The target is a demethylmenaquinone methyltransferase family protein.

Target sequence: MAPLVPKQLSTKEVIKFLSAYTACDVSDALNQQGIVHGGLIPNLVNRSPVLNQASAVGKAYTVLYALKSDPRPAVKQSYIDEVPEDAIVVLGLPLELQLATAPYQRVTNALYGGLMSTRARYRKANGSVILGNIRDLDEHNELKYPVWSYGVGTTANGPVAKVVGINVPLEIKVTSSDPKKDEEILKINPGDYIVADKNGVVKIEDNEKLGEVLDYIPKRVEADTNVSKDIKDGKPAAESQKYWRGKI

Starting nanobody, numbered sequentially along the chain: EVQLVESGGGLVQPGGSLRLSCAASGFLFKYYVMSWVRQAPGKGLEWVATILPNPSVTDYVDSVQGRFTISRDNAKKSLYLQMNSLRAEDTAVYYCARVKGSLWRSAEGIDKRGQGTLVTVSS

Computed backbone of the complex, before any changes:
């Protein structure tokens, strides 16, 4: 059972708290909890260069595409018309369409385009993360709507793909740091917090350990700010890191 | 050497107003959740109000909702509490507090606090 202390932060409050920090700051907190890869969803690039400082924080609203030949039925409603406020839209493909590890996959057609960003922004989503290709780069930028993707492509997905799930887990083949493994499976669940900026995209599970992440981040940023000051004053990096991080 | 220094307390009649200030130093104020807590004579600490690093996000104990307004100026490293329509039961020592990001609707979340400023509401 969760502690009797109050369930403190609403979704909006968590989003606003996390928006004060970078994706790297979040990864550091997740490392502290033994999450070796720091929650990184790898190989994603910000496709909104006009927004050079663009960042986005929200809860994952996951969408699963598949080939038209997939036996699962197409979802009848447009996923983009149901995007909740403060969501990060996350589009992905099933494991069988992934060719090795991210970012390699079978669908070259863009999963996402400018009309989807237009609607997502209108519904007050905070950004979109596409585990595949996107199109219409100028439209995303004109909207000032932040998008991350593996790549770009000119061709709409309609001829080859359909939506088969909304708010279902997405699974991604990623490289493993364990030399005995060729790959690992990264899972993105609906409702995971997503923190995205120019450094990349990081997920945080909305579970009983979230509070520890939120408590750690300011202390680590403070410690590393002091380390940076020391290094600029000519002090050795190793000694400065040990000193300030030891005070957390 | 986290320091939180409260000011602005005093004697005020019921229905009156006071504005409390807190000067923060020794830490990166803008990254921390801040609260006001109070201690009435002979009682324990009571959480009053909280403000997140994003100053638009605030919350209050029910007994002060609509009468008190918490605010912060991150550039000046300052926390404020505007207290209107004061009542005798608001009499307390008010503390500026830095609180845990995960536990801030409770006095149990206090990480650091100041020495306090006395507010007396009396005829």
């Amino acid at each position: 059972m969760a502690p009797l202390v109050p369930k403190q932060l609403s979704t909006k409050e968590v989003i606003k708290f996390l928006s004060a920090y970078t994706a790297c700051d979040v990864s550091d907190a997740l490392n502290q909890q033994g999450i070796v890869h720091g929650g990184l969803i790898p190989n994603l690039v910000n496709r909104s260069p006009v927004l050079n400082q663009a960042s986005a924080v929200g809860k994952a609203y996951t969408v699963l595409y598949a080939l038209k030949s997939d036996p699962r039925p197409a979802v009848k409603q447009s996923y983009i018309d149901e995007v909740p406020e403060d969501a990060i839209v996350v589009l992905g493909l099933p494991l069988e369409l992934q060719l090795a590890t991210a970012p390699y996959q079978r669908v070259t057609n863009a999963l996402y385009g400018g009309l989807m960003s237009t609607r997502a922004r209108y519904r007050k989503a905070n950004g979109s993360v596409i585990l595949g290709n996107i199109r219409d780069l100028d439209e995303h930028n004109e909207l000032k709507y932040p998008v991350w993707s593996y790549g770009v492509g000119t061709t709409a997905n309609g001829p080859v793909a359909k939506v088969v799930g909304i708010n279902v887990p997405l699974e991604i083949k990623v490289t493993s740091s364990d030399p005995k493994k060729d790959e690992e499976i990264l899972k993105i669940n609906p409702g995971d917090y997503i923190v995205a900026d120019k450094n990349g995209v990081v997920k945080i599970e909305d579970n009983e350990k979230l509070g520890e992440v939120l408590d750690y981040i300011p202390k680590r940023v403070e410690a590393d700010t002091n380390v940076s000051k020391d290094i600029k004053d000519g002090k050795p990096a190793a000694e400065s890191q040990k000193y300030w991080r030891g005070k957390i | 050497e986290v320091q939180l220094v409260e000011s602005g307390g005093g004697l005020v009649q019921p229905g009156g107003s006071l504005r409390l200030s807190c000067a923060a130093s020794g830490f990166l104020f803008k990254y921390y959740v801040m609260s006001w807590v109070r201690q009435a004579p002979g009682k324990g600490l009571e959480w009053v109000a909280t403000i997140l690093p994003n100053p638009s996000v605030t919350d209050y104990v029910d007994s002060v909702q609509g009468r008190f307004t918490i605010s912060r100026d991150n550039a000046k490293k300052s926390l404020y509490l505007q207290m209107n329509s004061l009542r005798a039961e608001d009499t307390a020592v008010y503390y500026c507090a830095r609180v845990k990001g995960s536990l801030w609707r409770s006095a149990e979340g206090i990480d650091k606090r100041g020495q306090g400023t006395l507010v007396t509401v009396s005829s």

All structures and rankings here are computed predictions, with no measured affinity behind them.

Leu28Phe, in the binder's CDR1, ranks lower than the starting design. Leu28 rests against target Glu222 and Thr225 and hydrogen-bonds to Glu222 through its backbone. The variant has no reliable predicted pose, so a poor fit of the rigid ring against this helix is only an inference. The start remains the working design.

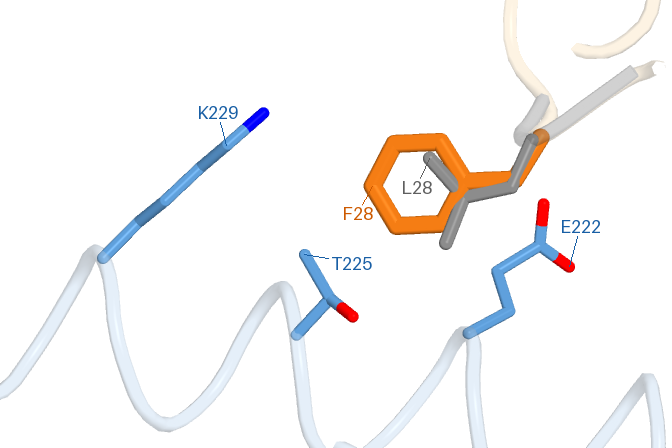
Leu28Phe near target Glu222, Thr225 and Lys229, with the old side chain gray, the new one orange and target residues blue. These views use one predicted model apiece and draw its polar contacts as dashes; the text goes by what most predictions agree on, which may be fewer bonds.

Ser102Val + Leu103Ile, in CDR3, ranks far worse and is dropped. Ser102 sits against target Gly211 and hydrogen-bonds to Asp215 through both backbone and side chain, while Leu103 only grazes target Pro6. The variant cannot be placed with confidence. Losing the serine hydroxyl is a plausible cause, though the edits are not separated.

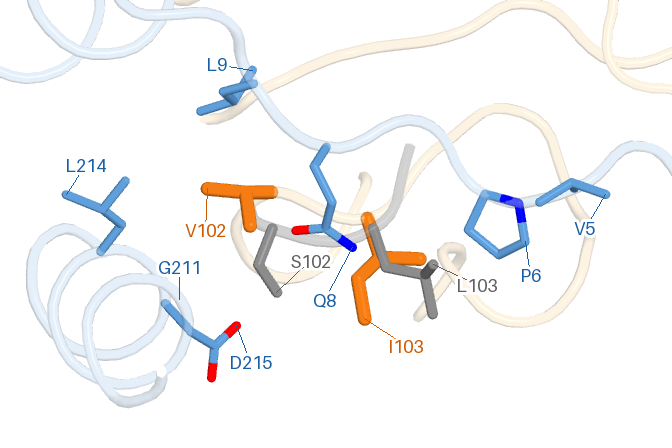
Ser102Val + Leu103Ile, with target residues including Pro6, Gly211 and Asp215.

Pro53Leu + Ser106Phe also ranks far lower than the working design. Pro53 in CDR2 lightly touches target Ala20 and Tyr21, and Ser106 in CDR3 lies against target Pro6. No dependable pose emerges. Removing proline may loosen CDR2, or phenylalanine may crowd the target's N-terminal loop.

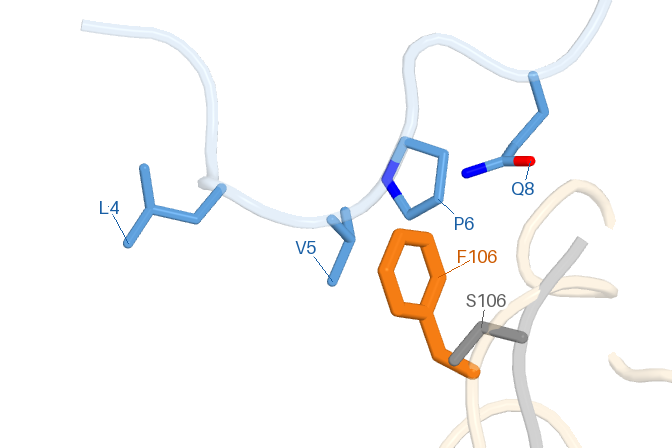
Ser106Phe laid onto the earlier design's pose, beside target Leu4, Val5, Pro6 and Gln8.

Gly101Val ranks higher and becomes the working design. This CDR3 position keeps its backbone hydrogen bond to target Asp215 and now has a side chain that meets Leu9, Phe17 and Leu214. Valine probably fills a hydrophobic patch that glycine leaves uncovered. Nearby, binder Leu103 and Arg105 gain packing against target Pro6 and Lys7, respectively.

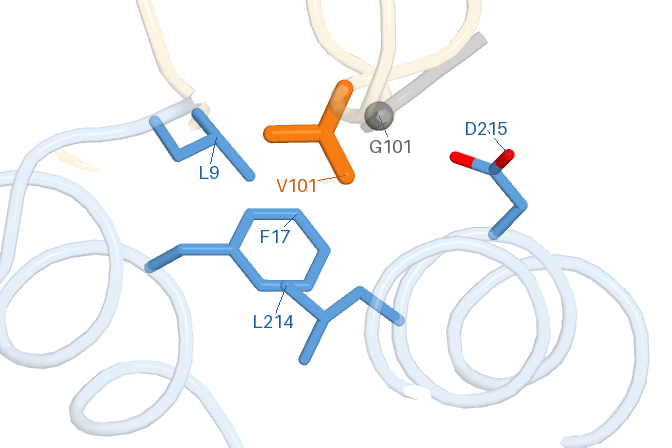
Gly101Val among target Leu9, Phe17, Leu214 and Asp215.

With Val57Leu + Val101Leu, the design ranks worse, so both valines stay. In CDR2, Leu57 adds target Glu13 to the existing contact with Lys16, while Leu101 keeps the same partners as valine. These contacts do not explain the decline.

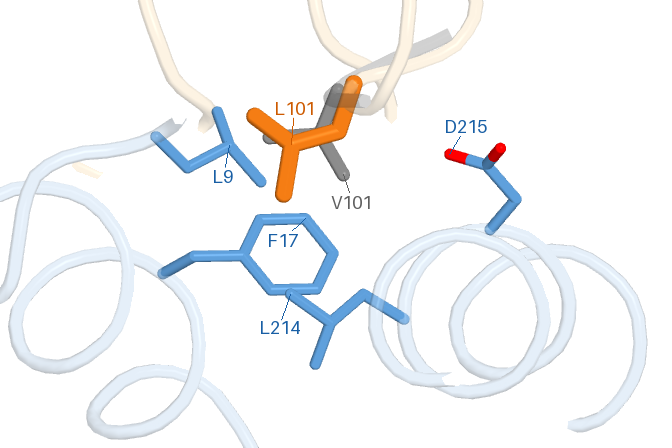
Val101Leu beside target Leu9, Phe17, Leu214 and Asp215.

Ser102Gly ranks lower. Serine's hydrogen bonds to target Asp215 and its packing against Gly211 give way to glancing contacts with those residues and Lys7. This single edit supports keeping serine, whose hydroxyl suits a carboxylate partner. Glycine may also make the loop more flexible.

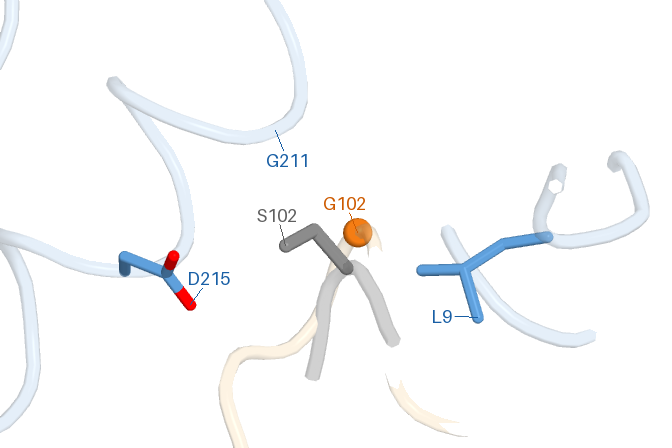
Ser102Gly near target Leu9, Gly211 and Asp215.

Leu28Arg + Leu52Ala ranks far worse and is set aside. In the working design, Leu28 lies along target Glu222 and Thr225, and Leu52 in CDR2 covers target Phe17. Arginine could in principle pair with the glutamate, but there is no trustworthy pose to show it. Lost hydrophobic packing at either position could be responsible.

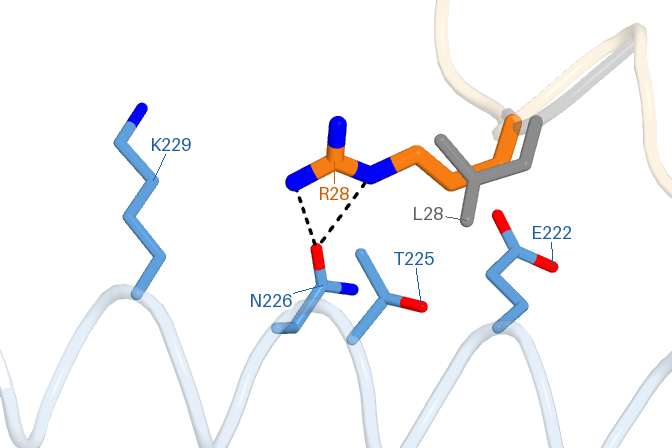
Leu28Arg alongside target Glu222, Thr225, Asn226 and Lys229.

The variant Leu28Thr + Val101Leu ranks far lower, and neither edit is kept. Its placement is too uncertain to tell whether Thr28 still meets target Glu222 and Thr225, or Leu101 the patch around target Phe17. Leu101 holds its contacts in an earlier variant, so suspicion falls on the shorter, more polar Thr28 or on the combination.

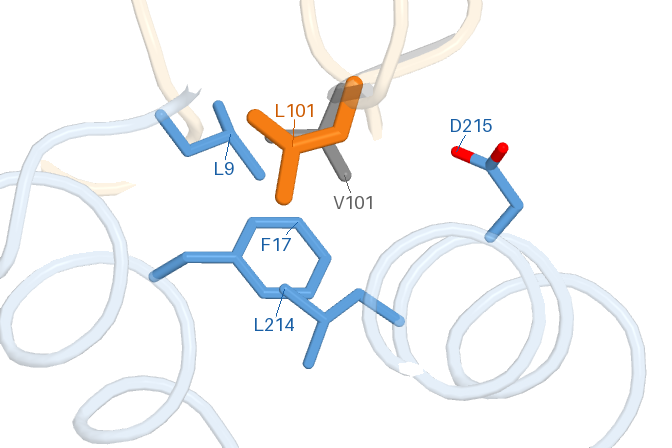
Val101Leu, from the variant also carrying Leu28Thr, with target Leu9, Phe17, Leu214 and Asp215.

Leu28Thr + Ser102Arg likewise ranks far worse than the working design. It replaces both the leucine against target Glu222 and the serine bonded to target Asp215, and yields no convincing pose. Arginine complements aspartate in charge but may be too bulky beside target Gly211. Either edit could account for the result.

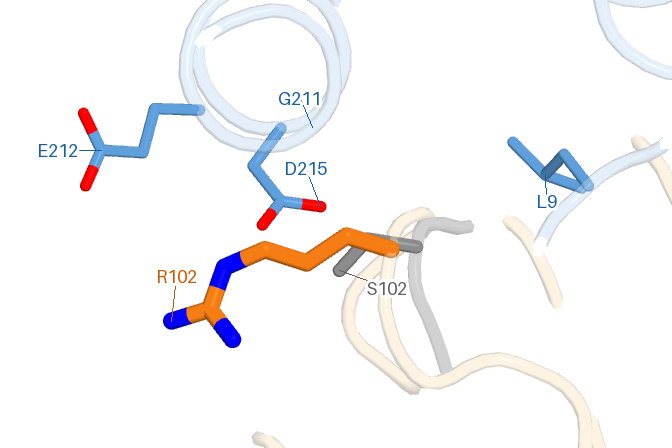
Ser102Arg near target Leu9, Gly211, Glu212 and Asp215.

On its own, Val101Asn ranks far lower, and valine stays. Asparagine is similar in size but offers a polar amide where valine meets target Leu9, Phe17 and Leu214. The new contacts cannot be reliably modelled, but the cost of burying an amide among nonpolar side chains is a likely explanation.

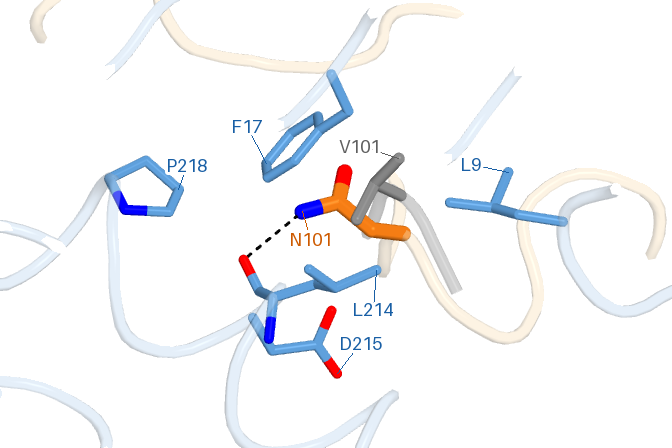
Val101Asn with target Leu9, Phe17, Leu214, Asp215 and Pro218.

Tyr31His + Leu103Gly ranks worse and is not carried forward. In CDR1, His31 keeps the backbone hydrogen bond to target Tyr21 and the contact with Val221, but loses tyrosine's packing against Tyr21. Gly103 gives up target Pro6 and finds no stable partner. Both losses may contribute.

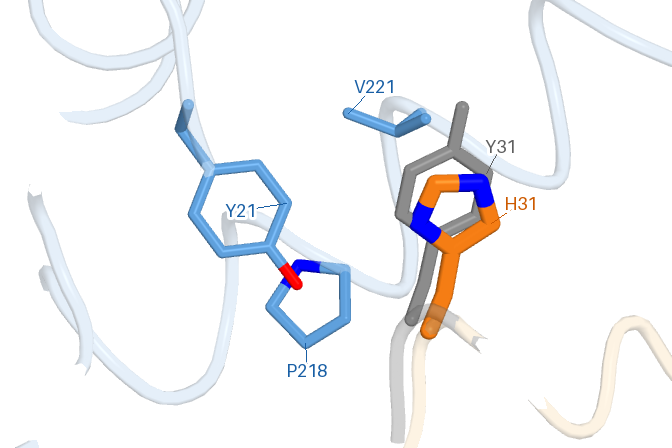
Tyr31His beside target Tyr21, Pro218 and Val221.

Val101Ile ranks about level with the working design, which keeps valine. Isoleucine preserves the contacts with target Leu9, Phe17 and Leu214 and the backbone bond to Asp215, and adds packing against Asp215. The site appears to accept either beta-branched hydrophobic residue, with no evident gain from the extra carbon.

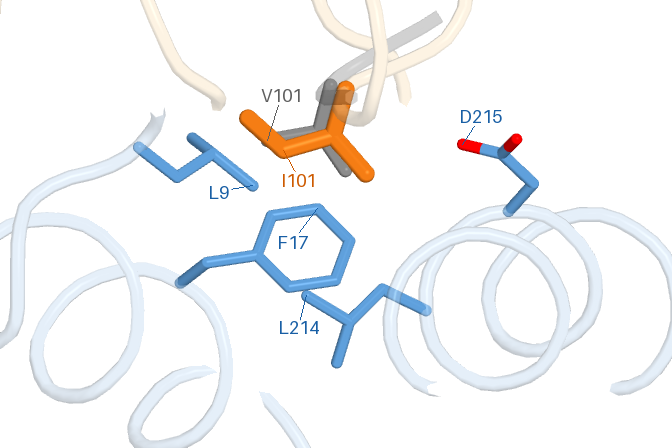
Val101Ile among target Leu9, Phe17, Leu214 and Asp215.

Val33Ala + Ser102Leu ranks far lower, leaving the working design unchanged. Val33 in CDR1 normally touches target Phe17, which alanine may be too short to reach. Leu102 adds bulk near target Gly211 and lacks a hydroxyl for Asp215. With paired edits and no credible pose, both explanations remain tentative.

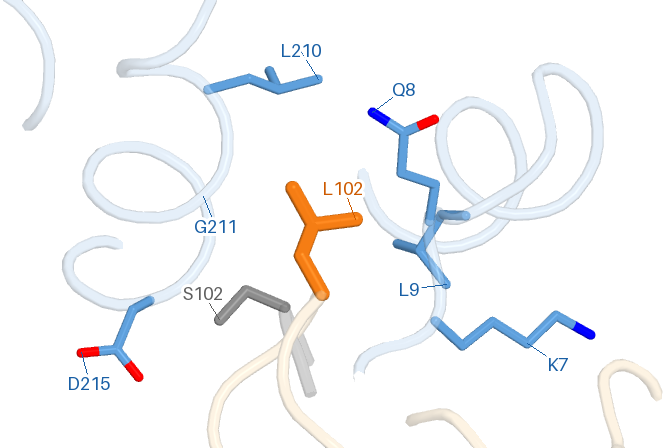
Ser102Leu, with target residues including Leu9, Leu210, Gly211 and Asp215.

Tyr31His + Leu103Ile ranks lower and is dropped. This time His31 retains tyrosine's contacts with target Tyr21 and Val221, while Ile103 leaves target Pro6 and merely brushes Lys7. Both variants containing His31 lose the Pro6 contact, so its effect cannot be separated from that of histidine.

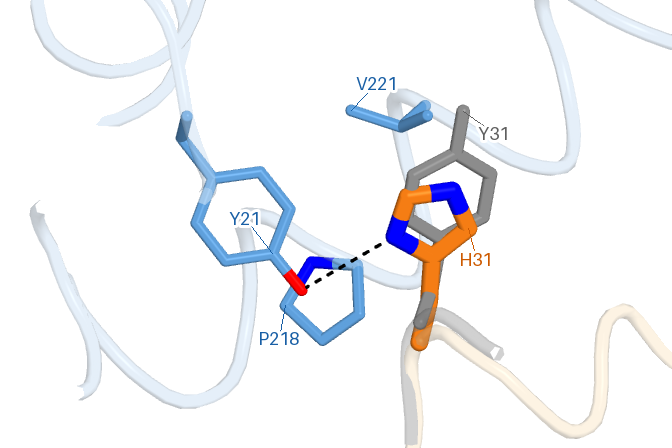
Tyr31His, from the variant also carrying Leu103Ile, with target Tyr21, Pro218 and Val221.

Tyr31Lys + Arg105Phe ranks better, and both edits enter the working design. Lys31 keeps the backbone bond to target Tyr21 and the packing against Tyr21 and Val221, and adds a hydrogen bond to the backbone of Ala20. Lysine can serve both roles, with a hydrocarbon stem for packing and an amine tip for bonding. In CDR3, Phe105 still lies against target Lys7, giving up arginine's salt bridge to target Glu13 but removing a positive charge close to that lysine.

Elsewhere, binder Asp59 gains a salt bridge to target Lys7, and binder Leu52 reaches target Lys16. Binder Leu28 and Leu103 lose their packing against target Thr225 and Pro6, respectively, so those contacts appear dispensable here. The new bonds and the relief of charge repulsion may all help, and neither edit can take sole credit.

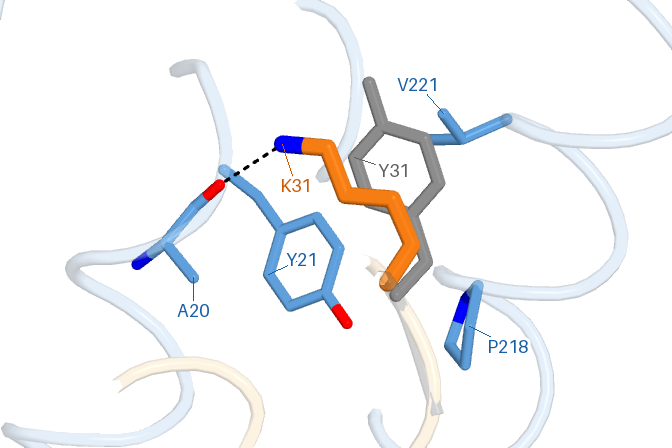
Tyr31Lys near target Ala20, Tyr21, Pro218 and Val221.

Trp104Tyr + Asp111Glu, both in CDR3, ranks far higher and becomes the working design. Tyr104 keeps tryptophan's packing against target Leu9 and Glu13, adds Lys7, and hydrogen-bonds to Glu13. Where Asp111 scarcely reaches target Lys219, the longer Glu111 forms a salt bridge. Binder Phe105 also picks up target Gln8. Better-placed polar groups plausibly explain the gain, though each edit's share is unknown.

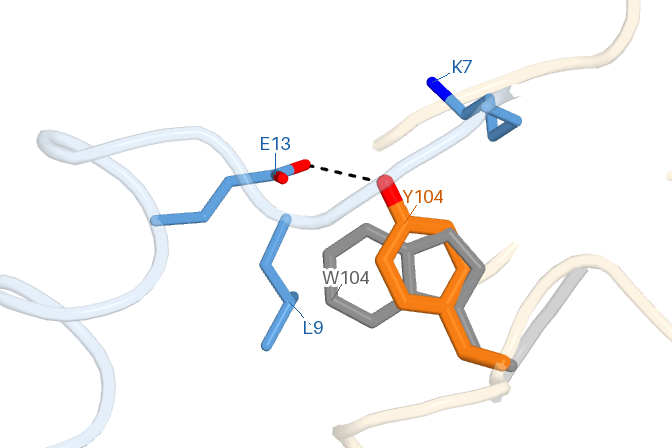
Trp104Tyr beside target Lys7, Leu9 and Glu13.

Leu52Asn + Lys100Tyr ranks far worse and is not kept. Leu52 packs against target Lys16 and Phe17, whereas Asn52 only skims these and Glu13. In CDR3, Tyr100 still touches target Asp215 but lacks lysine's complementary charge. Binder Tyr104 and Phe105 lose packing against target Glu13 and Gln8, respectively, although Val101 gains contact with target Leu9. Poorer coverage of Phe17, the lost charge or both may be responsible.

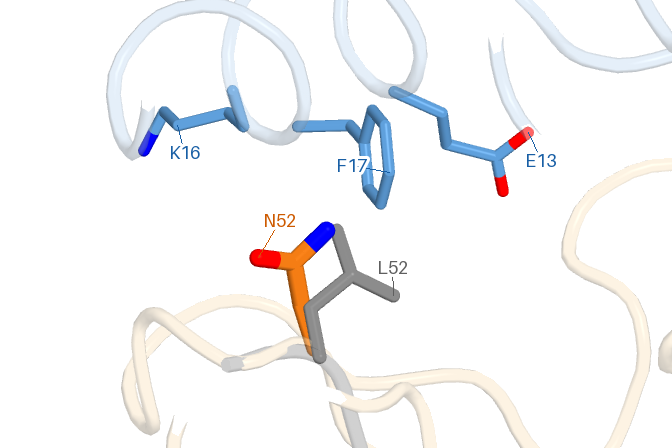
Leu52Asn near target Glu13, Lys16 and Phe17.

The best design overall carries Tyr31Lys + Gly101Val + Trp104Tyr + Arg105Phe + Asp111Glu. It ranks far higher than the start, and its interface is predicted with confidence.

Final sequence: EVQLVESGGGLVQPGGSLRLSCAASGFLFKKYVMSWVRQAPGKGLEWVATILPNPSVTDYVDSVQGRFTISRDNAKKSLYLQMNSLRAEDTAVYYCARVKVSLYFSAEGIEKRGQGTLVTVSS

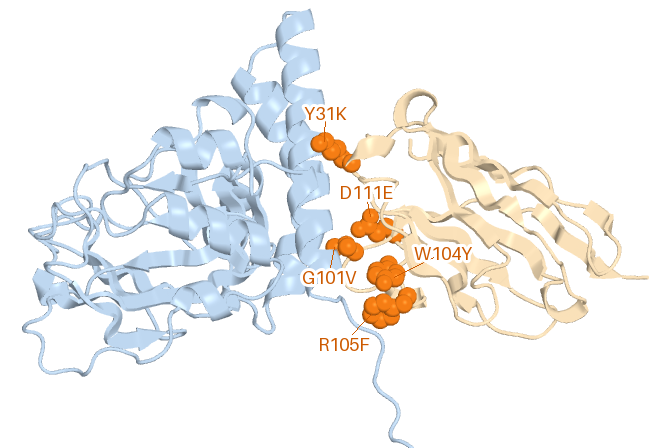
The whole final complex, with the target pale blue, the binder pale orange and side chains that differ from the start as orange spheres.

Against this target, the predictions favor a binder that covers the hydrophobic patch around Phe17 and Leu214 and pairs with the charged residues around it. The clearest evidence, from single edits, lies in CDR3. Binder position 101 suits valine or isoleucine, and position 102 suits serine, with both backbones and the serine hydroxyl bonding to target Asp215.

Paired edits support Lys31 with Phe105, which meet target Ala20 and Lys7, and Tyr104 with Glu111, which bond to target Glu13 and Lys219. The predictions also favor keeping binder Leu28 against target Glu222 and, less directly, Val33 and Leu52 against Phe17 and Lys100 beside Asp215. Binder Tyr32 and Asp59 bond to target Glu222 and Lys7 in the model, though neither is tested by an edit.

The changes to avoid are glycine or asparagine at binder position 101, loss of the small hydroxyl side chain at 102, and phenylalanine at 28. Shortening the hydrophobic residues around target Phe17, or making them polar, also appears unfavorable for predicted binding.